Side-chain swaps in a minibinder against a Methanobrevibacter sensor histidine kinase

This site on a Methanobrevibacter sensor histidine kinase poses a twofold chemical problem. A strand edge offers backbone hydrogen bonds, while the helix beside it mixes nonpolar side chains with polar ones, and a binder has to fit both surfaces at once. Every structure and outcome here is a computed view of the interface, not a laboratory measurement.

Target sequence: MSNDELVPLTLIINELVINTLKYAFAGFSKDYSKNIGLTATRKDDCAEFHYFDNGTGLASNFDPEKSTGLGWVIIRSLVSQLNGSYEVYSDNGMHFKIRFPLSD

Starting binder sequence: NKFILKKKSQIKGNIVNAELIAEDDDKGIIRFNIKNKKMTIEEVKEILKLVLDIAADLFKFVLGIKDEEELKLIEKIKKALDKEIDKIN

Predicted starting complex, target first:
């Protein structure tokens, strides 16, 4: 495990949480049970992280590769820096999965 | 090796419950439940800091971060992010 994975990963999570708190939960009542989840798995020399919120989800025409929002530009760059891949989709909120190799 | 951490935080009248479950040295789960009256920018900042602090524990566990240099880096990242978070408008 090296610093080359920790910094990008932390910054990705930072951008996702900002997006959830500022946008995904906007307009929801105080009575709505707001949840953020983060699952992490390491197997062999790979890591997989799964982030989700139960907020508003993504717009139906959302394409993370075409998004010009600063947060998604940053996320794409950081995933590339990790030599990883990602998937994002809506299912009762937003789901973000990233898989990347771990270096020694 | 199983590790369970539960935290409950109150931030300006908001309650954030957090549970970190780490097992078998290769998997961890964090869940945050947020109960709030209003999500102001100041509440967003404080909740973000809490989420990142607890997420760092997950990173340490799942990524096998035990080296003193790496642990110091995590603390430096957290401090730098706290400062940048305070600047959000």
């Amino acid at each position: 495990m090296s610093n080359d994975e920790l910094v990008p990963l932390t910054l990705i999570i930072n951008e996702l949480v900002i997006n959830t708190l500022k946008y995904a939960f906007a307009g929801f009542s105080k009575d709505y049970s707001k949840n953020i989840g983060l699952t992490a798995t390491r197997k062999d020399d790979c890591a997989e992280f799964h982030y989700f919120d139960n907020g508003t989800g993504l717009a139906s025409n959302f394409d993370p590769e075409k998004s010009t929002g600063l947060g998604w530009v940053i996320i794409r760059s950081l995933v590339s820096q990790l030599n990883g891949s990602y998937e994002v989709y809506s299912d009762n909120g937003m789901h973000f999965k990233i898989r990347f190799p771990l270096s020694d | 090796n199983k590790f369970i951490l539960k935290k409950k935080s109150q931030i300006k009248g908001n309650i954030v419950n957090a549970e970190l479950i780490a097992e078998d040295d290769d998997k961890g789960i964090i869940r945050f439940n947020i109960k709030n009256k209003k999500m102001t920018i100041e509440e967003v900042k404080e909740i973000l800091k809490l989420v990142l602090d607890i997420a760092a524990d997950l990173f340490k566990f799942v990524l096998g971060i035990k080296d003193e240099e790496e642990l110091k880096l995590i603390e430096k990242i957290k401090k730098a992010l706290d400062k940048e978070i305070d600047k959000i408008n």

At the start, binder residues D26, G28, I30, F32 and I34, in and beside strand 3, pair backbone to backbone with target R42, A40, L38, I36 and K34. Binder helix 1 lies against both the target helix and strand, and helix 2 covers target N3, L6, V7 and T10. Each mutant is built on and compared with the template, meaning the best design so far.

1. When M39R, I47T, I77L and L81E enter the template, predicted binding declines. In helix 2, L77 loses the packing that isoleucine has on target L6, V7 and T10, and E81 gives up a light touch on the same target helix. Loop residue R39 hydrogen bonds to the backbone of target L21 but brings its positive charge near target K34, while T47 in helix 1 stays on target L21. Lost packing and charge repulsion may both contribute. The template stays.

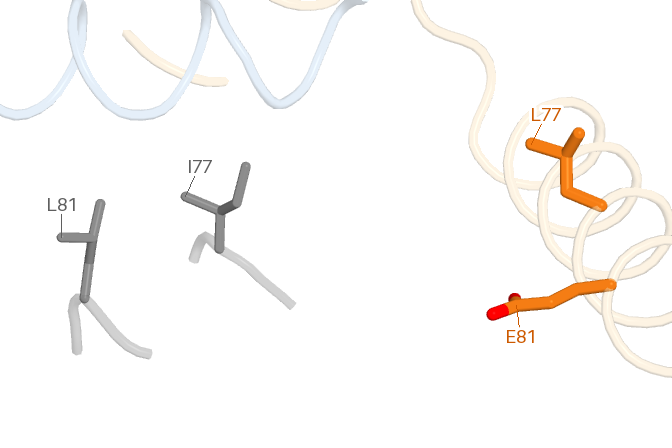
Close-up of I77L and L81E with the old binder laid onto the new pose, old side chains gray and new ones orange; target residues, blue in close-ups, are too distant to be drawn here. These views use one predicted model apiece and draw its polar contacts as dashes; some don't hold up in repeat predictions, and the text doesn't count them.

2. Mutant V62I, L81I; predicted binding is greatly diminished. In the template, V62 of helix 1 rests on target A40, T41 and R42, and L81 grazes target T10, L11 and N14. The mutant cannot be placed reliably, so contacts do not explain why such conservative swaps cost so much.

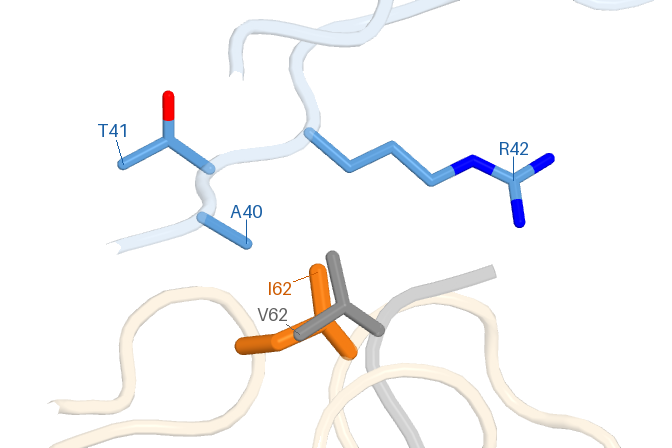
Close-up of V62I with target A40, T41 and R42.

3. The modelled interaction of the V44I, L58V, F59L, I65F mutant loses strength against the template. In helix 1, the F59 ring spans target L6, L9, T10, I13 and F49, of which leucine keeps only L9. Binder I44 and V58 merely graze the target, while loop residue F65 still covers target M1 and L6. Backbone pairing with target A40 and R42 also goes, suggesting that bulk in helix 1 helps seat the binder strand.

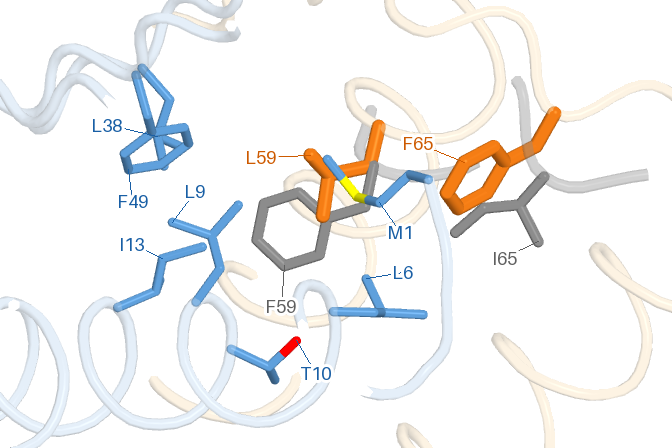
Close-up of F59L and I65F with target M1, L6, L9, T10, I13, L38 and F49.

4. The L52V and E70H swaps severely compromise predicted affinity. Template L52, in helix 1, lies against target I13 and N14, whereas E70 in helix 2 only brushes the start of the target chain. No dependable pose emerges. Valine may be too short to replace leucine here, but its effect is not isolated.

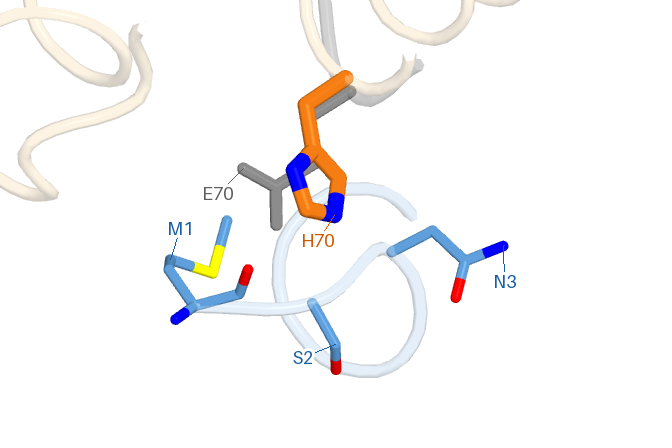
Close-up of E70H with target M1, S2 and N3.

5. When G28S, I30S, I34T and N36Q are introduced, computed binding falls steeply. In the template, the first three positions pair with target A40, L38 and K34, and loop residue N36 hydrogen bonds to target K34. The mutant has no trustworthy placement. Replacing isoleucines with small polar residues plausibly removes the nonpolar support that holds the strand in position.

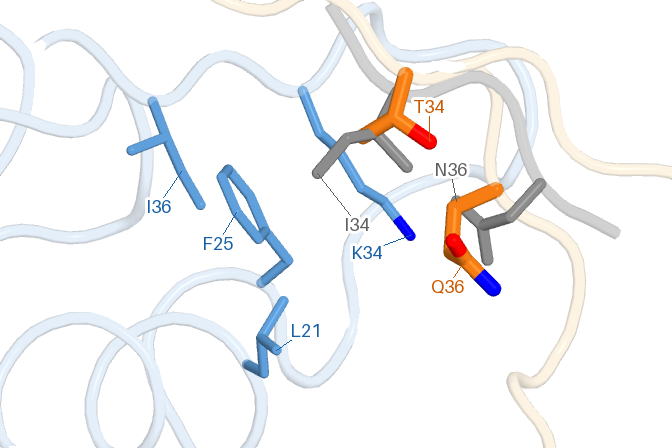
Close-up of I34T and N36Q with target L21, F25, K34 and I36.

6. Mutant I29K, K37R; expected binding is sharply diminished. Template I29, in strand 3, only skims target L38 and T39, and loop residue K37 skims target K30. The mutant's pose is uncertain, and these faint contacts do not account for so large a loss.

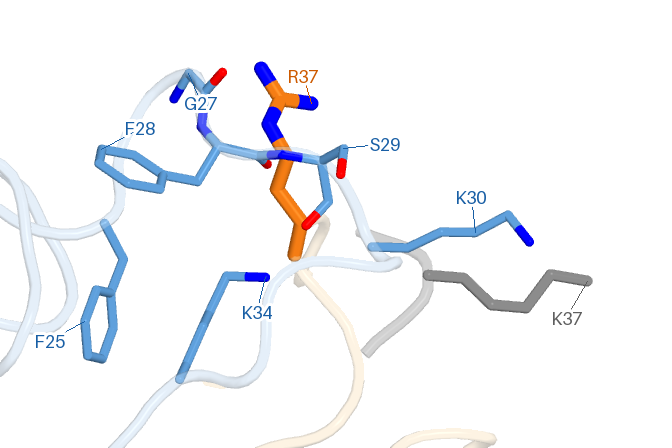
Close-up of K37R, with the mutant laid onto the earlier design's pose, among target F25, G27, F28, S29, K30 and K34.

7. The predicted interaction of the L48M, I85V mutant is far weaker than the template's. Binder L48 sits in helix 1 against target V17 and I18, while I85 in helix 2 hardly reaches target N14. The branched shape of leucine may suit that nonpolar patch, but without a reliable mutant pose this remains a guess.

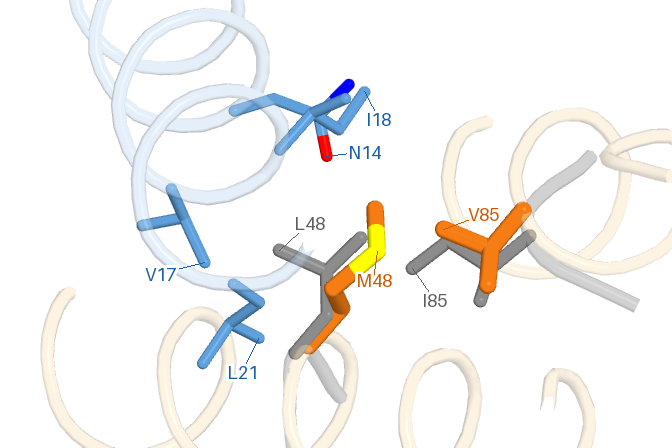
Close-up of L48M and I85V with target N14, V17, I18 and L21.

8. The D26N and V62I swaps greatly boost predicted affinity. Loop residue N26 keeps the packing and backbone bond that aspartate makes with target R42. Binder I62 stays on target A40, reaches target F49 and forms a backbone hydrogen bond with target R42. Elsewhere, binder I29 settles on target T39, and binder N89 gains a backbone hydrogen bond with target K22. Isoleucine's extra carbon may fill space beside the aromatic ring, yet V62I also occurs in mutant 2, so the accompanying swap evidently matters. This mutant becomes the template.

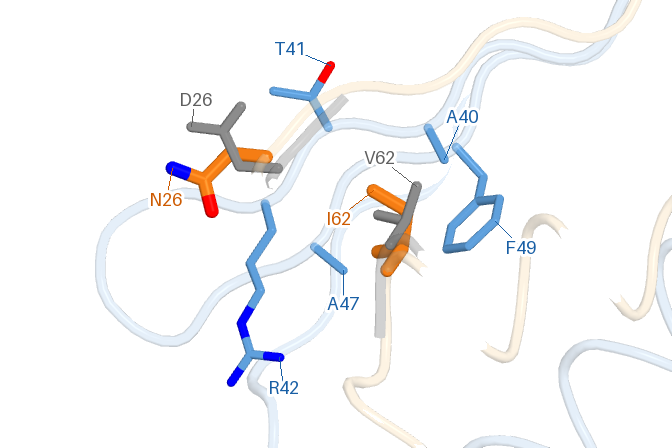
Close-up of V62I and D26N with target A40, T41, R42, A47 and F49.

9. When L52K and E70A enter the template, predicted binding drops heavily, and no reliable pose remains. Binder E70 only brushes target M1, S2 and N3, so position 52 is the likelier cause. Lysine would put a charge where leucine lies against the target helix, and burying an unpaired charge is costly.

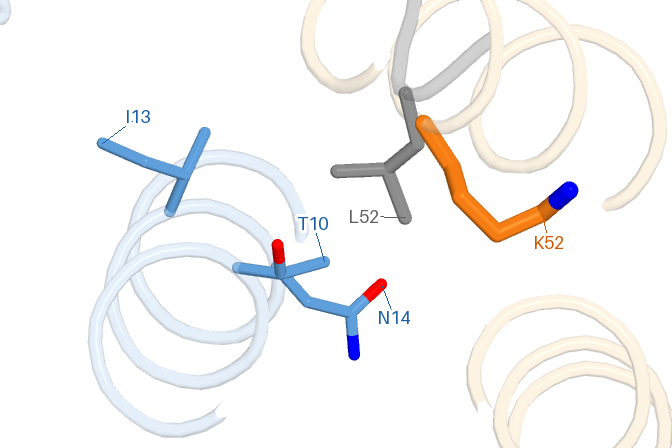
Close-up of L52K with target T10, I13 and N14.

10. Mutant N26K, N36S; modelled binding is diminished. Binder K26 keeps the backbone bond to target R42 but no longer packs against it, perhaps because both side chains are positive. In the loop at the strand's other end, S36 lacks asparagine's hydrogen bond to target K34. Binder K27 gains contact with target T41 as binder I29 leaves target T39. Neither swap is kept.

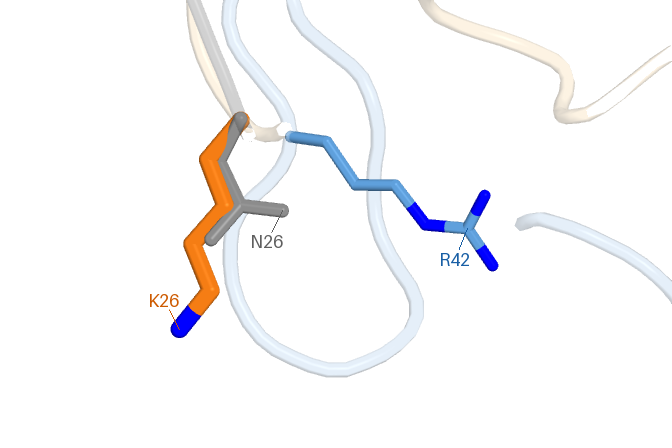
Close-up of N26K with target R42.

11. The computed interaction of the V44I, V51F mutant gains strength over the template. Both swaps lie in helix 1. Where V51 meets only target V17, F51 reaches target I13, V17, I36 and L38, bridging helix and strand. Binder I44 adds target K22 to its contact with target L21. A ring filling the nonpolar groove is an appealing explanation, though the two swaps are not separated. Both are carried forward.

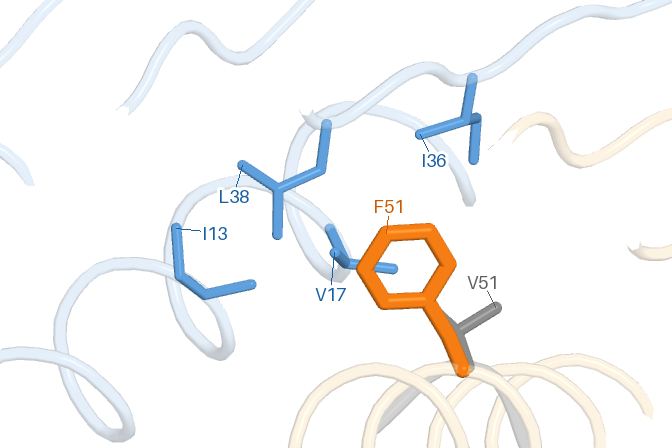
Close-up of V51F with target I13, V17, I36 and L38.

12. The F32M, N36S, L52M and L73K swaps boost expected affinity. Template L52 now packs only against target N14, whereas the longer, flexible M52 covers target T10, I13 and N14. Binder S36 hydrogen bonds to target K34, unlike in mutant 10, and binder L81 closes onto target N14. In exchange, M32 keeps only its backbone bond to target I36, K73 in helix 2 loosens from target N3, and binder F51 leaves target I13. Methionine's reach at 52 may outweigh these losses. All four swaps join the template.

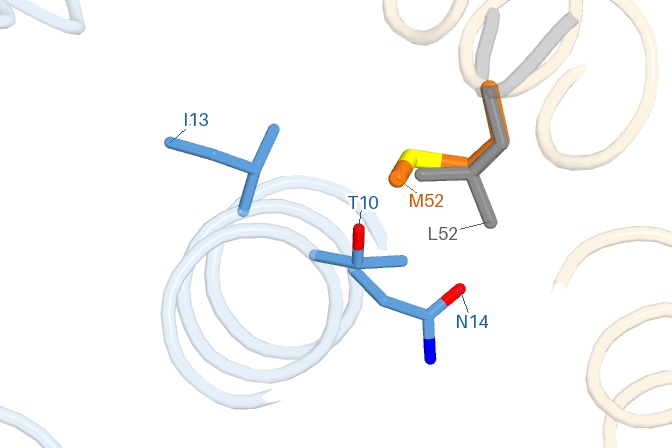
Close-up of L52M with target T10, I13 and N14.

13. When I62Q and E70A are introduced, predicted binding declines. Binder Q62 still touches target A40 but loses target F49 and the backbone hydrogen bond with target R42. Binder A70 gives up only glancing contacts. A polar amide probably suits the spot beside the target's ring less well than isoleucine does.

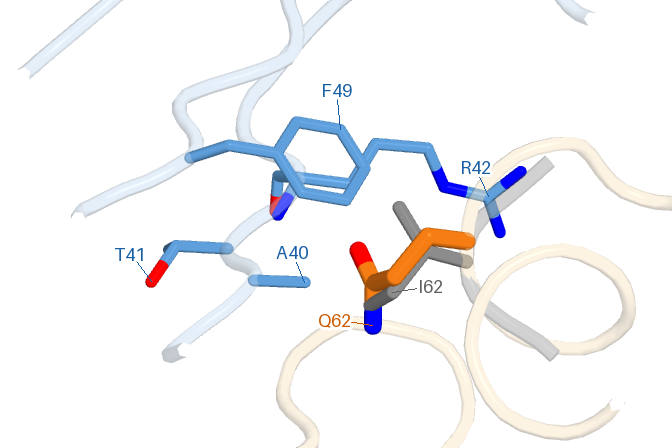
Close-up of I62Q with target A40, T41, R42 and F49.

14. Mutant N26Q, N33R, I44T, I88W; computed binding is diminished. In strand 3, N33 hydrogen bonds to target S33, N35 and the K34 backbone, all of which the long arginine merely brushes. Binder Q26 loses packing on target R42, and T44 loses target K22. Near the binder's end, W88 keeps target I18 and adds target K22, apparently too little to compensate.

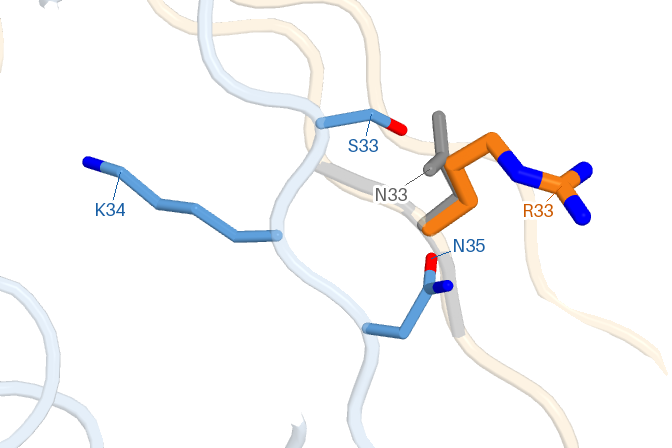
Close-up of N33R with target S33, K34 and N35.

15. The modelled interaction of the R31W, L48Q mutant loses a great deal of strength against the template. In strand 3, R31 scarcely meets the target, whereas W31 lies on target N35, G37 and F52. Binder Q48 keeps target V17 and I18 and adds a hydrogen bond to target N14. These local gains do not explain the result. Burying an amide on a nonpolar patch may be costly, and binder I77, I88 and N89 also lose their holds on target L6, I18 and K22, respectively.

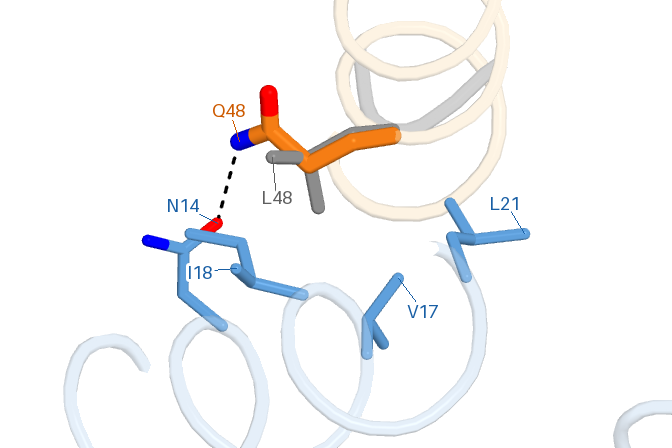
Close-up of L48Q with target N14, V17, I18 and L21.

16. The L48F, L58V, F59V and K73Y swaps severely compromise predicted affinity. Binder V58 loses target L38 and A40, and V59 no longer reaches target T10 or I13. Binder F48 spreads to target N14 and L21, and Y73 hydrogen bonds to target N3, but binder F51 slips off target L38 and M52 off target T10. Added bulk elsewhere seems unable to repay a hollowed center.

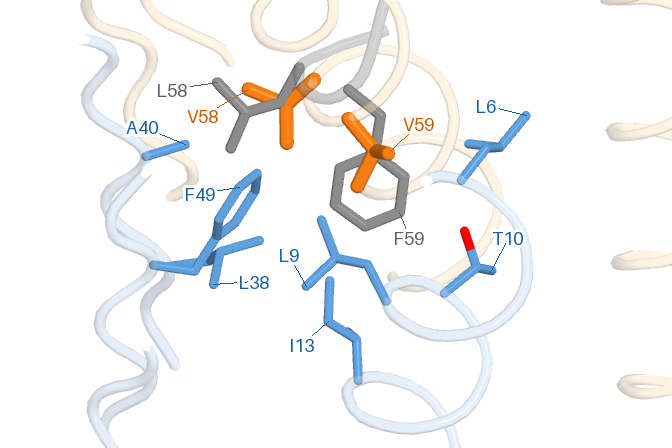
Close-up of F59V and L58V with target L6, L9, T10, I13, L38, A40 and F49.

17. When K37M, L48F, F59M and I88R enter the template, expected binding declines. Binder M59 keeps most of the ring's partners but misses target I13. Binder F48 adds target N14, M37 stays on target K30, and R88 trades packing on target I18 for a salt bridge with target E15. Binder F51 and M52 again lose target L38 and T10, hinting that a larger residue at 48 or a smaller one at 59 shifts helix 1.

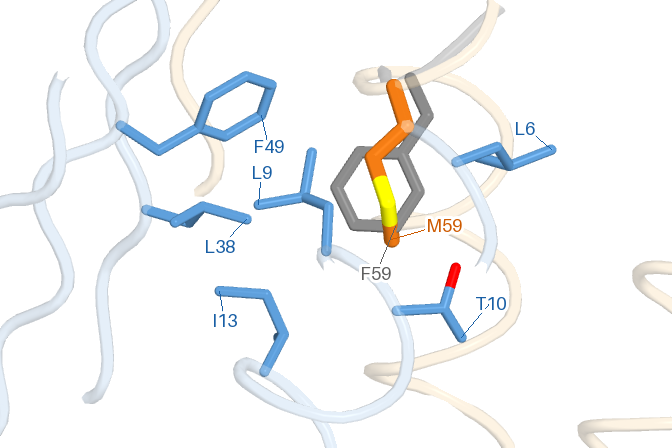
Close-up of F59M with target L6, L9, T10, I13, L38 and F49.

18. Mutant I29L, I30L; predicted binding is roughly preserved. Binder L29 rests on target T39 as isoleucine does, and L30 keeps its backbone bond to target L38 while losing the side-chain contact. Binder F59 picks up target L38, which may compensate. These strand positions appear to tolerate a similar nonpolar residue, and the template stays.

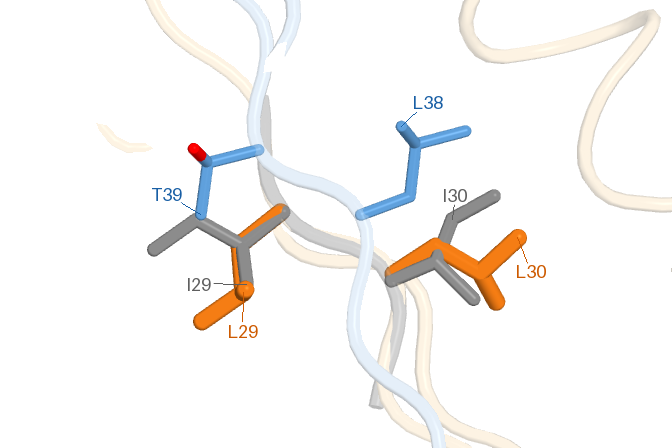
Close-up of I30L and I29L with target L38 and T39.

19. The computed interaction of the G28D, N33D mutant is far weaker than the template's. Binder D28 retains glycine's backbone bond to target A40. Binder D33 still bonds to target N35 but loses target S33 and the K34 backbone, plausibly because a carboxylate cannot donate hydrogen bonds as an amide can. A charged side chain in place of glycine may add a cost that the contacts do not show.

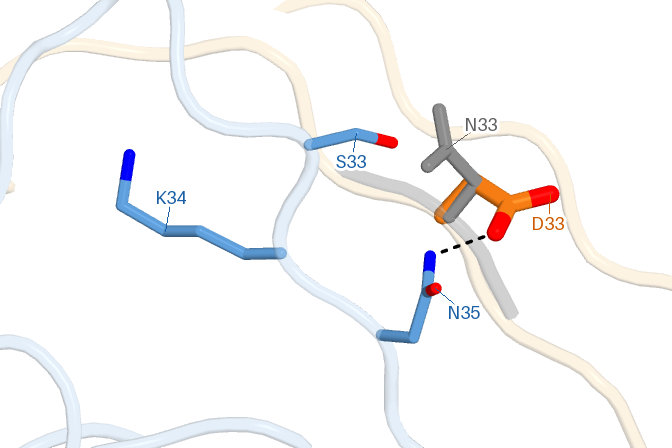
Close-up of N33D with target S33, K34 and N35.

The best design overall is mutant 12, which carries D26N, F32M, N36S, V44I, V51F, L52M, V62I and L73K. It is predicted to bind far better than the starting design, and its interface is modelled with confidence.

Final binder sequence: NKFILKKKSQIKGNIVNAELIAEDDNKGIIRMNIKSKKMTIEEIKEILKLFMDIAADLFKFILGIKDEEELKKIEKIKKALDKEIDKIN

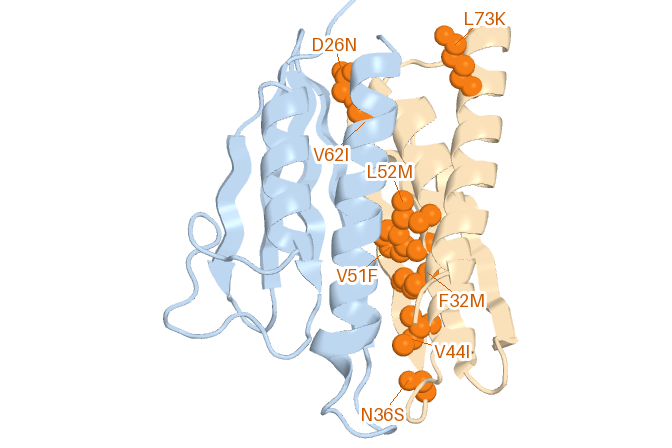
The whole final complex, with the target pale blue, the binder pale orange and side chains that differ from the start as orange spheres.

Because every mutant combines swaps, the preferences of single positions are inferences. Along the target strand from K34 to R42, the predictions favor continuous backbone pairing, supported by glycine at binder position 28, isoleucine or leucine at 29 and 30, and isoleucine at 34. They favor asparagine at binder 26, and at 33, where a short, neutral amide fits target S33, K34 and N35.

Across the target helix and the groove beside it, the predictions favor well-fitted nonpolar side chains. Binder F51 and F59 bridge the target's helix and strands, I62 reaches target F49, and L58 covers target L38 and A40. Binder I44, L48 and M52 follow the target helix, with I77 and L81 alongside. The predictions disfavor designs that shrink binder 58 or 59, put polar side chains at 48 or 62, place valine or lysine at 52, or bring charge to 28, 29 or 33. Extra hydrogen bonds or salt bridges are not expected to make up for losing this nonpolar fit.